Design review of a minibinder against Bacteriovoracaceae thioredoxin

Target thioredoxin: MSSKIVTEKNISEVLNQYEIVILDFWASWCEPCKIFGPIFDTVAKKHPDIFFGKVNTETEHLLASDFNIRSIPTLVILKQKTIILEQSGSIPEYLLNKIVGEARNIDVDSLDKEND

Starting binder: NRAARTALAYKLVAEIIAEGGEGRIPTLPEIYKSERKLKRSGKYSDEEIDEIVEIMLEERKRLLAQQ

A model of the two together, with the target as the first chain:
Amino acid sequence: MSSKIVTEKNISEVLNQYEIVILDFWASWCEPCKIFGPIFDTVAKKHPDIFFGKVNTETEHLLASDFNIRSIPTLVILKQKTIILEQSGSIPEYLLNKIVGEARNIDVDSLDKEND
Amino acid sequence: NRAARTALAYKLVAEIIAEGGEGRIPTLPEIYKSERKLKRSGKYSDEEIDEIVEIMLEERKRLLAQQ
Repeated sequence: MSSKIVTEKNISEVLNQYEIVILDFWASWCEPCKIFGPIFDTVAKKHPDIFFGKVNTETEHLLASDFNIRSIPTLVILKQKTIILEQSGSIPEYLLNKIVGEARNIDVDSLDKEND
Repeated sequence: NRAARTALAYKLVAEIIAEGGEGRIPTLPEIYKSERKLKRSGKYSDEEIDEIVEIMLEERKRLLAQQ
């Protein structure tokens, strides 16, 4: 499954349906986003159990604000509705694959214990 | 005990607003952090937590509509 569009209207449903959700915050004027978008799509096809979503910051101002997006492209990974990783800038495919693998291994409950 | 859960939802929203500054609208990450805390507390069933979170999300929508 390739990447999907994420908006304010569908993000709650997405987060309820998928254990891991990965978001690519982008804009049409952003040259590095044009490089990263296809990489994101390629990796998405390899992980059908993970939701890969693209958030257009030009129209989704609230989502960009909610996630404190200060530069684009920015990758945000949520596991069990918890942000576990944020990565600014375009990254190569091999690194994105590695990051996805790390996300699968992160124990969200251990993060909560540290912050409680 | 629907009334208690509604009151809790509004209390959690108010706590988020107070912590982040006046006039703020709770972010989705903040609301879902509250959900995880409710789950870890062990005090509520999954159905009760779903109801509390839904009320919080609806209040967020209401606050957004006022802007």

All structures and binding effects here are computed rather than measured, and they could be mistaken.

1. The edits are binder Tyr32 to Leu and Arg40 to Tyr, both in helix 2. Tyr32 hydrogen-bonds to target Ser12 and rests against Leu15 and Lys81, while Arg40 forms salt bridges with target Asp112 and Asp116. Relative to the starting design, the pair leaves the predicted association about the same, so the start remains the incumbent. The variant cannot be placed reliably on the target, and the edits could be individually neutral or could offset each other.

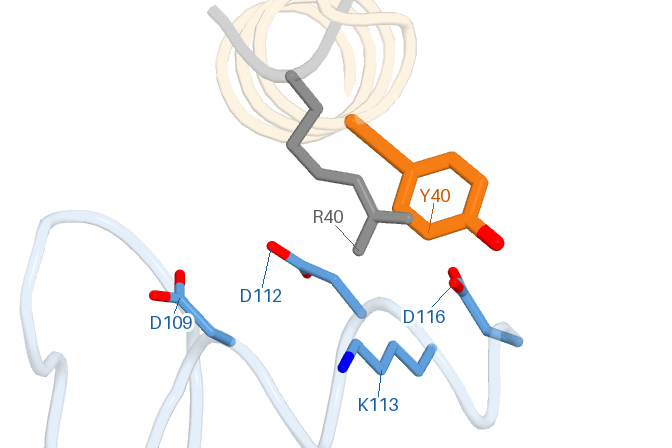
Binder Arg40 to Tyr, with the old side chain gray, the new one orange, and target Asp109, Asp112, Lys113 and Asp116 blue. Dashes in these pictures mark polar contacts in a single prediction; the text counts only contacts that most of the models share.

2. Binder Arg40 to Gln, alone, puts a neutral amide in place of the charge that pairs with target Asp112 and Asp116. The variant is predicted to bind about as tightly as the incumbent, which stays. Its position on the target is uncertain, but the tie suggests that these salt bridges are not essential to the starting design.

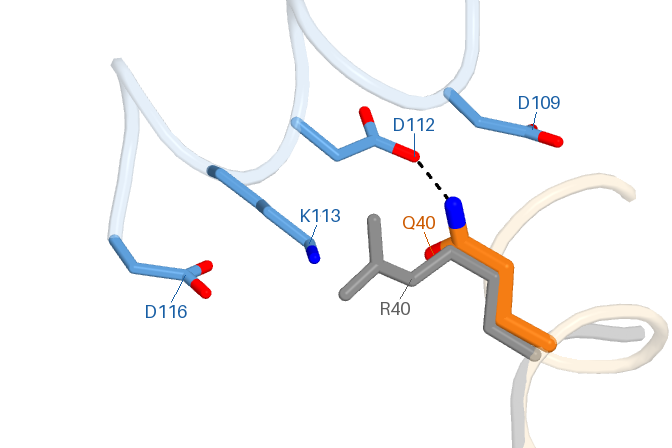
Binder Arg40 to Gln beside target Asp109, Asp112, Lys113 and Asp116.

3. Binder Pro29 to Val and Tyr32 to Ile both fall in helix 2. Pro29 nestles against target Asp66, Phe67 and Ile83, and Tyr32 meets target Ser12, Leu15 and Lys81. Predicted affinity after these edits is reduced, and neither is kept. No dependable pose emerges. Two beta-branched side chains may suit this helix poorly, though their effects cannot be separated.

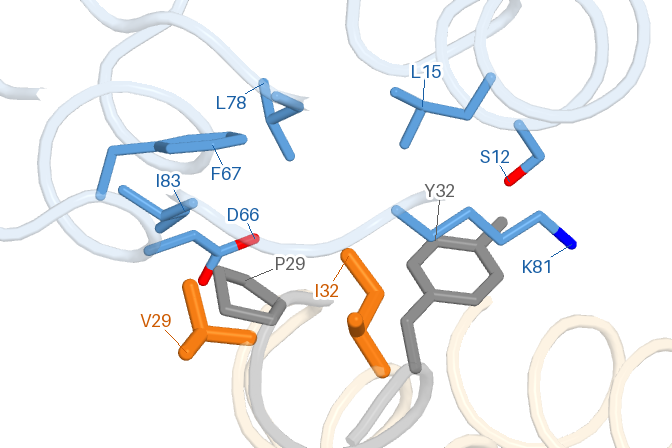
Binder Pro29 to Val and Tyr32 to Ile among target Ser12, Leu15, Asp66, Phe67, Lys81 and Ile83.

4. Binder Pro29 to Tyr comes with Arg40 to Asn. The proline touches target Asp66, Phe67 and Ile83, and the arginine bridges to target Asp112 and Asp116. Modelling the pair suggests poorer binding, so the incumbent stands. The new contacts are unresolved. Since an amide at position 40 is tolerated in trial 2, the bulky ring replacing proline is the likelier cause.

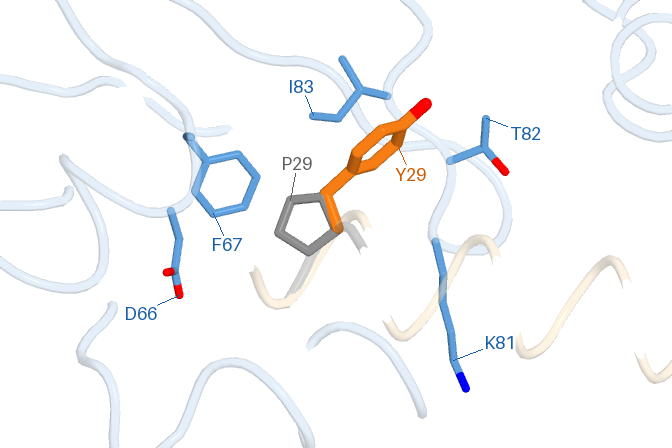
Binder Pro29 to Tyr near target Asp66, Phe67, Lys81, Thr82 and Ile83.

5. The edits are binder Glu35 to Ala in helix 2 and Arg60 to Lys in helix 3. Glu35 forms a salt bridge with target Lys81, while Arg60 pairs with target Glu8 and Asp66 and leans on Leu62. The computed verdict is a gain, and this variant becomes the incumbent. Ala35 makes no lasting contact, Lys60 keeps the bridge to Asp66, and binder Tyr32 loses its hydrogen bond to target Ser12. These thinner contacts do not explain the improvement.

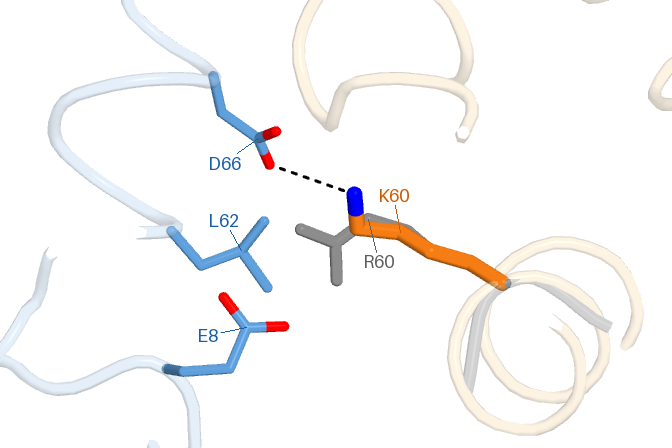
Binder Arg60 to Lys with target Glu8, Leu62 and Asp66.

6. Binder Tyr32 to Leu now comes alone, replacing a ring that lies against target Leu15 and Lys81. Carrying this edit, the binder forms a stronger predicted interaction than the incumbent does, and Leu32 is carried forward. Leucine keeps both neighbours, and binder Leu28 gains contact with target Phe67. A smaller aliphatic side chain probably lets the helix settle better onto this hydrophobic patch. The tie in trial 1 may reflect its different background or the accompanying edit.

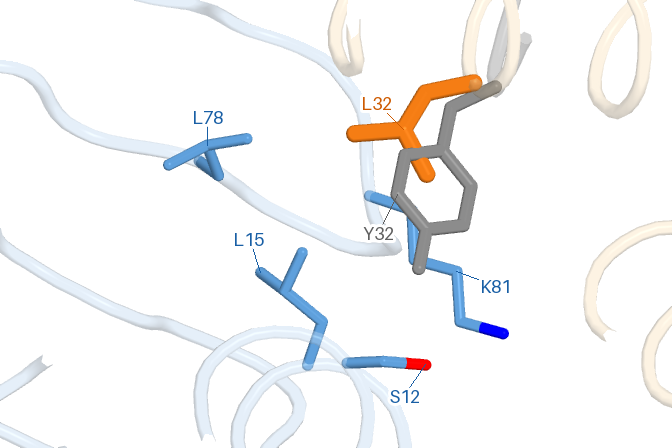
Binder Tyr32 to Leu with target Ser12, Leu15, Leu78 and Lys81.

7. Binder Arg36 to Glu in helix 2 joins Asp50 to Glu and Lys60 to Met in helix 3. Arg36 forms salt bridges with target Asp109 and Asp112, Asp50 with target Lys81, and Lys60 with target Asp66. Relative to the incumbent, the edits greatly weaken the predicted association and are dropped. The binder adopts a different pose, in which none of the new residues holds a contact. Facing the target's aspartates with an acid while removing the charge at position 60 plausibly spoils the electrostatic match.

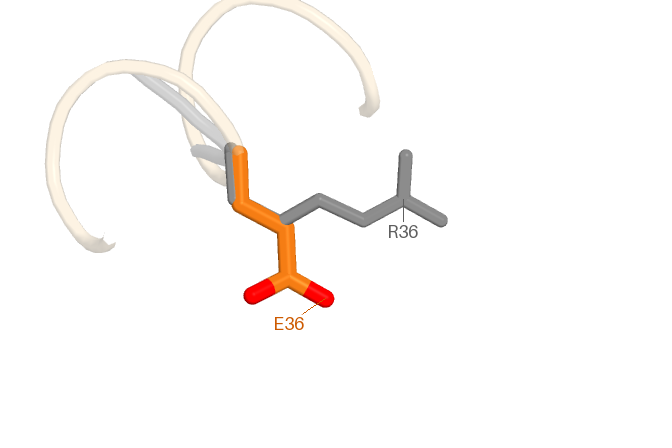
Binder Arg36 to Glu, with the old binder laid onto the new pose and no target residue near enough to draw.

8. The edits are binder Tyr10 to Lys in helix 1, with Glu30 to Asp and Ala35 to Glu in helix 2. None of the old residues touches the target consistently. The variant is predicted to bind more tightly than the incumbent and replaces it. Glu35 regains its salt bridge with target Lys81 as binder Asp50 loses its own, while Lys10 and Asp30 stay off the interface. Glu35 may be the better partner for that lysine, but no edit is isolated, and trial 5 improves while removing it.

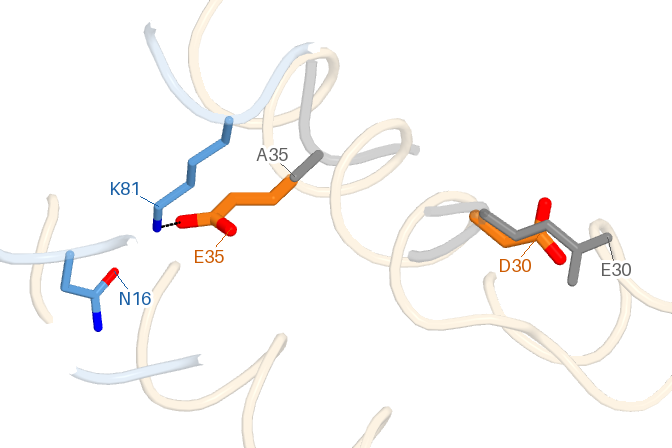
Binder Ala35 to Glu and Glu30 to Asp with target Asn16 and Lys81.

9. Binder Arg36 to Tyr and Lys37 to Asn alter neighbours in helix 2. Arg36 pairs with target Asp109 and Asp112, whereas Lys37 has no regular partner on the target. Predicted affinity after the edits is reduced, and the incumbent stays. Tyr36 rests on target Val108 and hydrogen-bonds to Asp109, and Asn37 remains unengaged. The ring may fit awkwardly, or losing two positive charges near an acidic surface may cost too much.

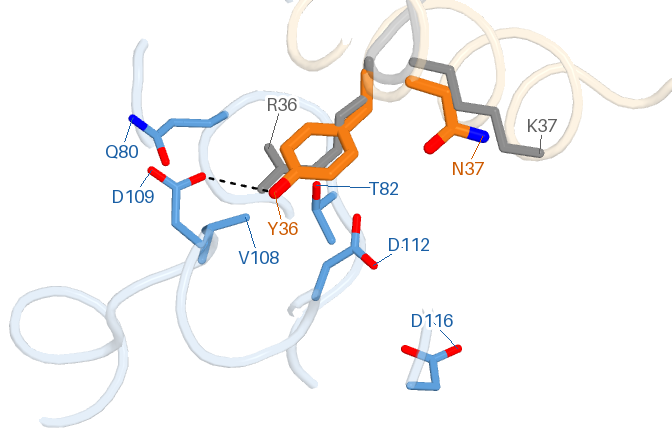
Binder Arg36 to Tyr and Lys37 to Asn near target Val108, Asp109, Asp112 and Asp116.

10. Binder Thr27 to Asn, in the loop before helix 2, accompanies Leu28 to Phe, in the helix itself. Thr27 touches target Asp66; Leu28 sits against target Ile11 and Phe67 and hydrogen-bonds through its backbone to Asp66. Modelling suggests poorer binding, so both edits are discarded. The old contacts persist, Asn27 adds a hydrogen bond to the Asp66 backbone, and Phe28 also presses on target Leu15 and Asp66. Added contacts do not account for a loss, although the larger ring may crowd the patch.

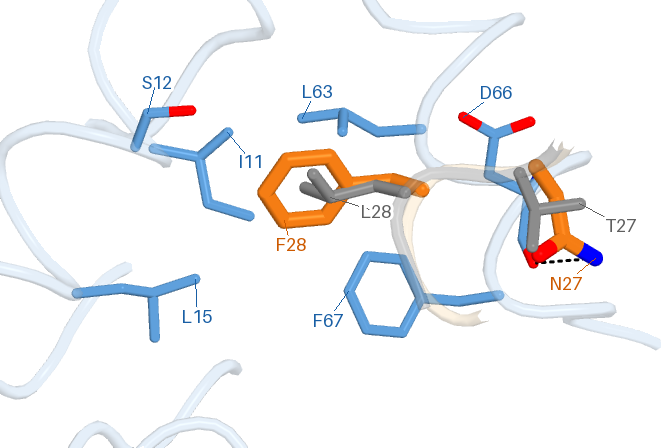
Binder Leu28 to Phe and Thr27 to Asn with target Ile11, Leu15, Asp66 and Phe67.

11. The edits are binder Leu28 to Ile, Glu35 to Asn and Lys60 to Arg. Leu28 contacts target Ile11, Phe67 and Asp66, Glu35 pairs with target Lys81, and Lys60 meets target Leu62 and Asp66. The computed verdict is a large loss, and the incumbent holds. The pose shifts: Ile28 keeps the same partners, Asn35 hydrogen-bonds to the backbone of target Gln80, and Arg60 bridges target Glu8 and Asp66. Altered branching at position 28 or the missing Lys81 bridge could contribute to unseating the helix.

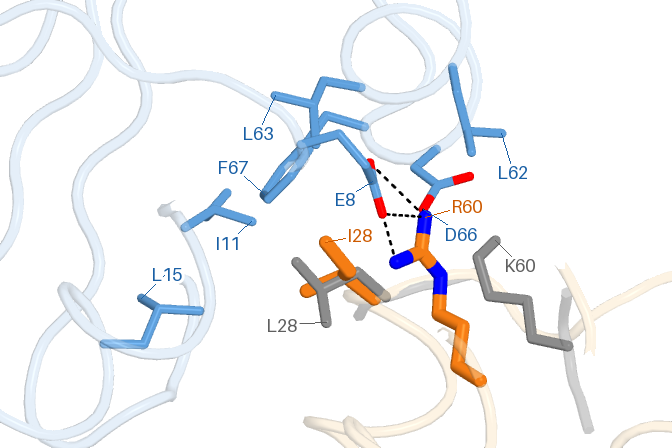
Binder Leu28 to Ile and Lys60 to Arg with target Glu8, Ile11, Leu62, Asp66 and Phe67.

12. Binder Leu32 to Phe is paired with Arg40 to Phe. Leu32 lies against target Leu15 and Lys81, and Arg40 bridges to target Asp112. Carrying both rings, the binder forms a far weaker predicted interaction than the incumbent, which is retained. No trustworthy pose is available. Aromatic bulk at position 32 may undo the benefit seen in trial 6, and phenylalanine offers an aspartate no complementary charge.

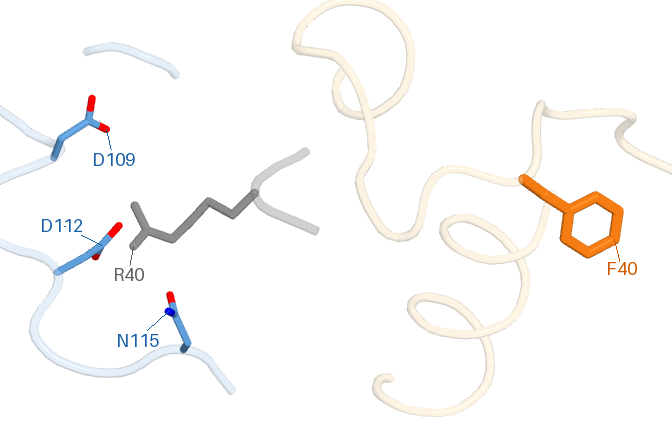
Binder Arg40 to Phe, laid onto the incumbent's pose, near target Asp109, Asp112 and Asn115.

13. The edits are binder Arg36 to His, Arg40 to Val and Lys60 to Ala. Both arginines pair with target Asp112, Arg36 also with target Asp109, and Lys60 with target Asp66. Relative to the incumbent, the set sharply weakens the predicted association and is not kept. The binder's placement is uncertain, but stripping three positive charges at once probably removes much of its attraction to these acids.

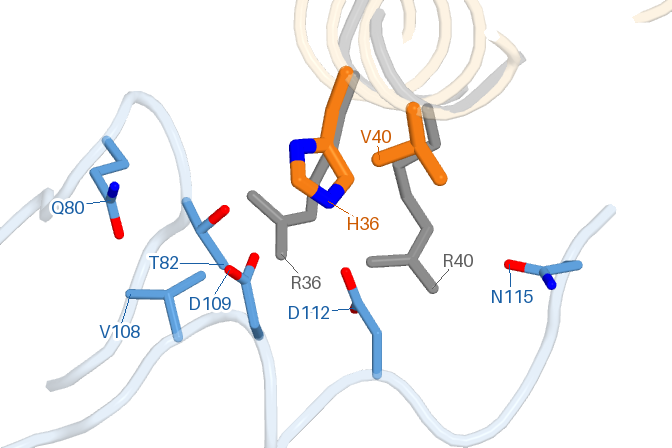
Binder Arg36 to His and Arg40 to Val, laid onto the incumbent's pose, near target Val108, Asp109, Asp112 and Asn115.

14. Binder Leu32 to Ile comes with Arg40 to Leu. Leu32 touches target Leu15 and Lys81, and Arg40 pairs with target Asp112. The variant is predicted to bind far less tightly than the incumbent and is set aside. Ile32 reaches only Lys81, Leu40 touches Asp112 without a salt bridge, and binder Leu28 loses target Phe67. Looser hydrophobic packing and the lost charge pair probably share the blame.

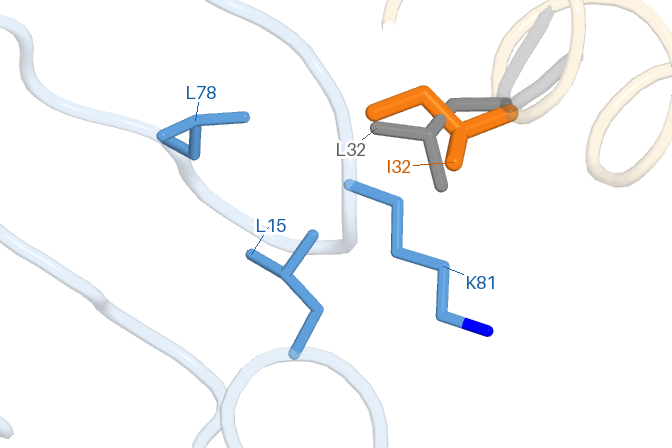
Binder Leu32 to Ile with target Leu15, Leu78 and Lys81.

15. The edits are binder Arg24 to Tyr, at a loop position with no persistent target contact, and Arg36 to Gln, replacing the partner of target Asp109 and Asp112. Predicted affinity after the pair is improved, making this the incumbent. Tyr24 stays off the interface, and Gln36 only grazes target Gln80, Lys81, Thr82 and Asp112, while binder Arg40 regains its bridge to target Asp116. A flexible, neutral residue at 36 may leave Arg40 freer to engage the acids, though an indirect effect of Tyr24 cannot be excluded.

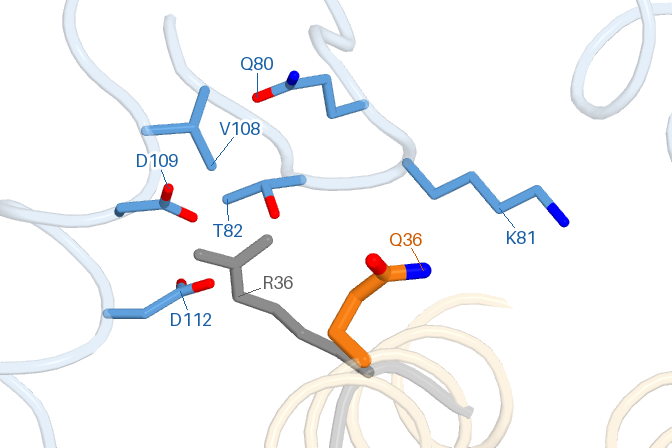
Binder Arg36 to Gln with target Gln80, Lys81, Thr82, Asp109 and Asp112.

16. The edits are binder Leu28 to Met, Pro29 to Asp and Arg40 to Val. Leu28 and Pro29 together cover target Ile11, Asp66, Phe67 and Ile83, and Arg40 bridges target Asp112 and Asp116. Modelling suggests much poorer binding, and the incumbent stays. With no reliable pose the cause is conjectural, but Asp29 would bring a negative charge beside Asp66 and hydrophobic side chains, and valine cannot form salt bridges.

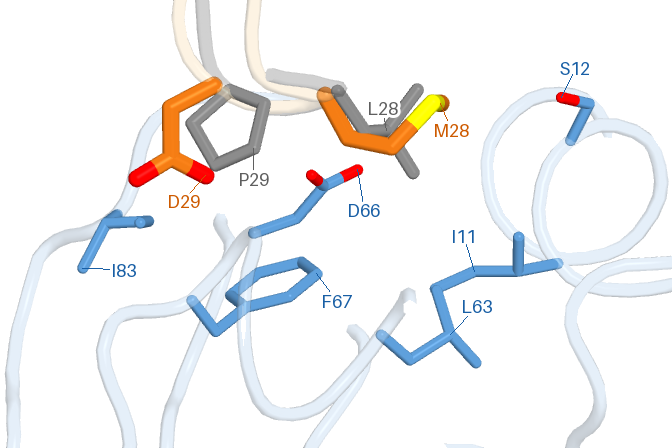
Binder Leu28 to Met and Pro29 to Asp, laid onto the incumbent's pose, near target Ile11, Asp66, Phe67 and Ile83.

The best design overall comes from trial 15: NRAARTALAKKLVAEIIAEGGEGYIPTLPDILKSEQKLKRSGKYSDEEIDEIVEIMLEEKKRLLAQQ

It carries Tyr10 to Lys, Arg24 to Tyr, Glu30 to Asp, Tyr32 to Leu, Arg36 to Gln and Arg60 to Lys. It is predicted to bind far better than the start, and its interface is modelled with confidence.

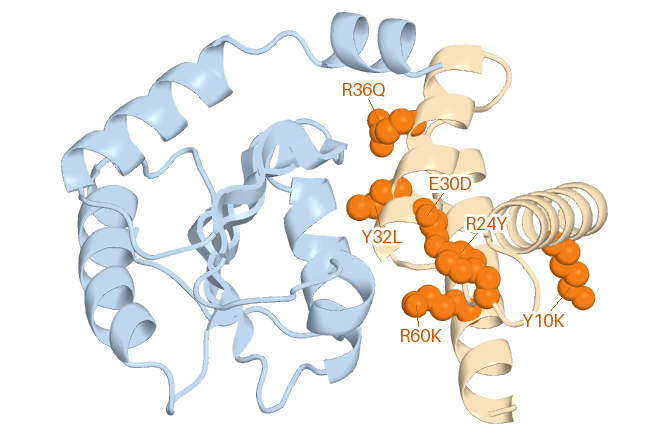
The whole final complex, with the target pale blue, the binder pale orange, and side chains that differ from the start as orange spheres.

The predictions favor a compact hydrophobic centre made of binder Leu28, Pro29 and Leu32, set against target Ile11, Leu15, Phe67 and Ile83, with the Leu28 backbone hydrogen-bonded to target Asp66. Leucine at 32 is the only improvement isolated by a single edit. Binder Thr27 and Leu64 extend the packing to target Asp66 and Leu62, respectively.

Around that centre, the predictions favor complementary charges: binder Glu35 for target Lys81, Lys60 for target Asp66, and Arg40 for target Asp112 and Asp116. Arg40 is replaceable in the starting design, but every later variant with a hydrophobic residue there fares far worse. Binder position 36 can do without its charge when it is glutamine. Binder Lys39 sits near the like charge of target Lys81 and remains untested.

The predictions disfavor replacing binder Leu28 or Pro29, aromatic or beta-branched residues at 32, an acid or a ring at 36, and removing several interface positive charges together. Most of these cautions rest on combined edits, so they are less certain for any one position.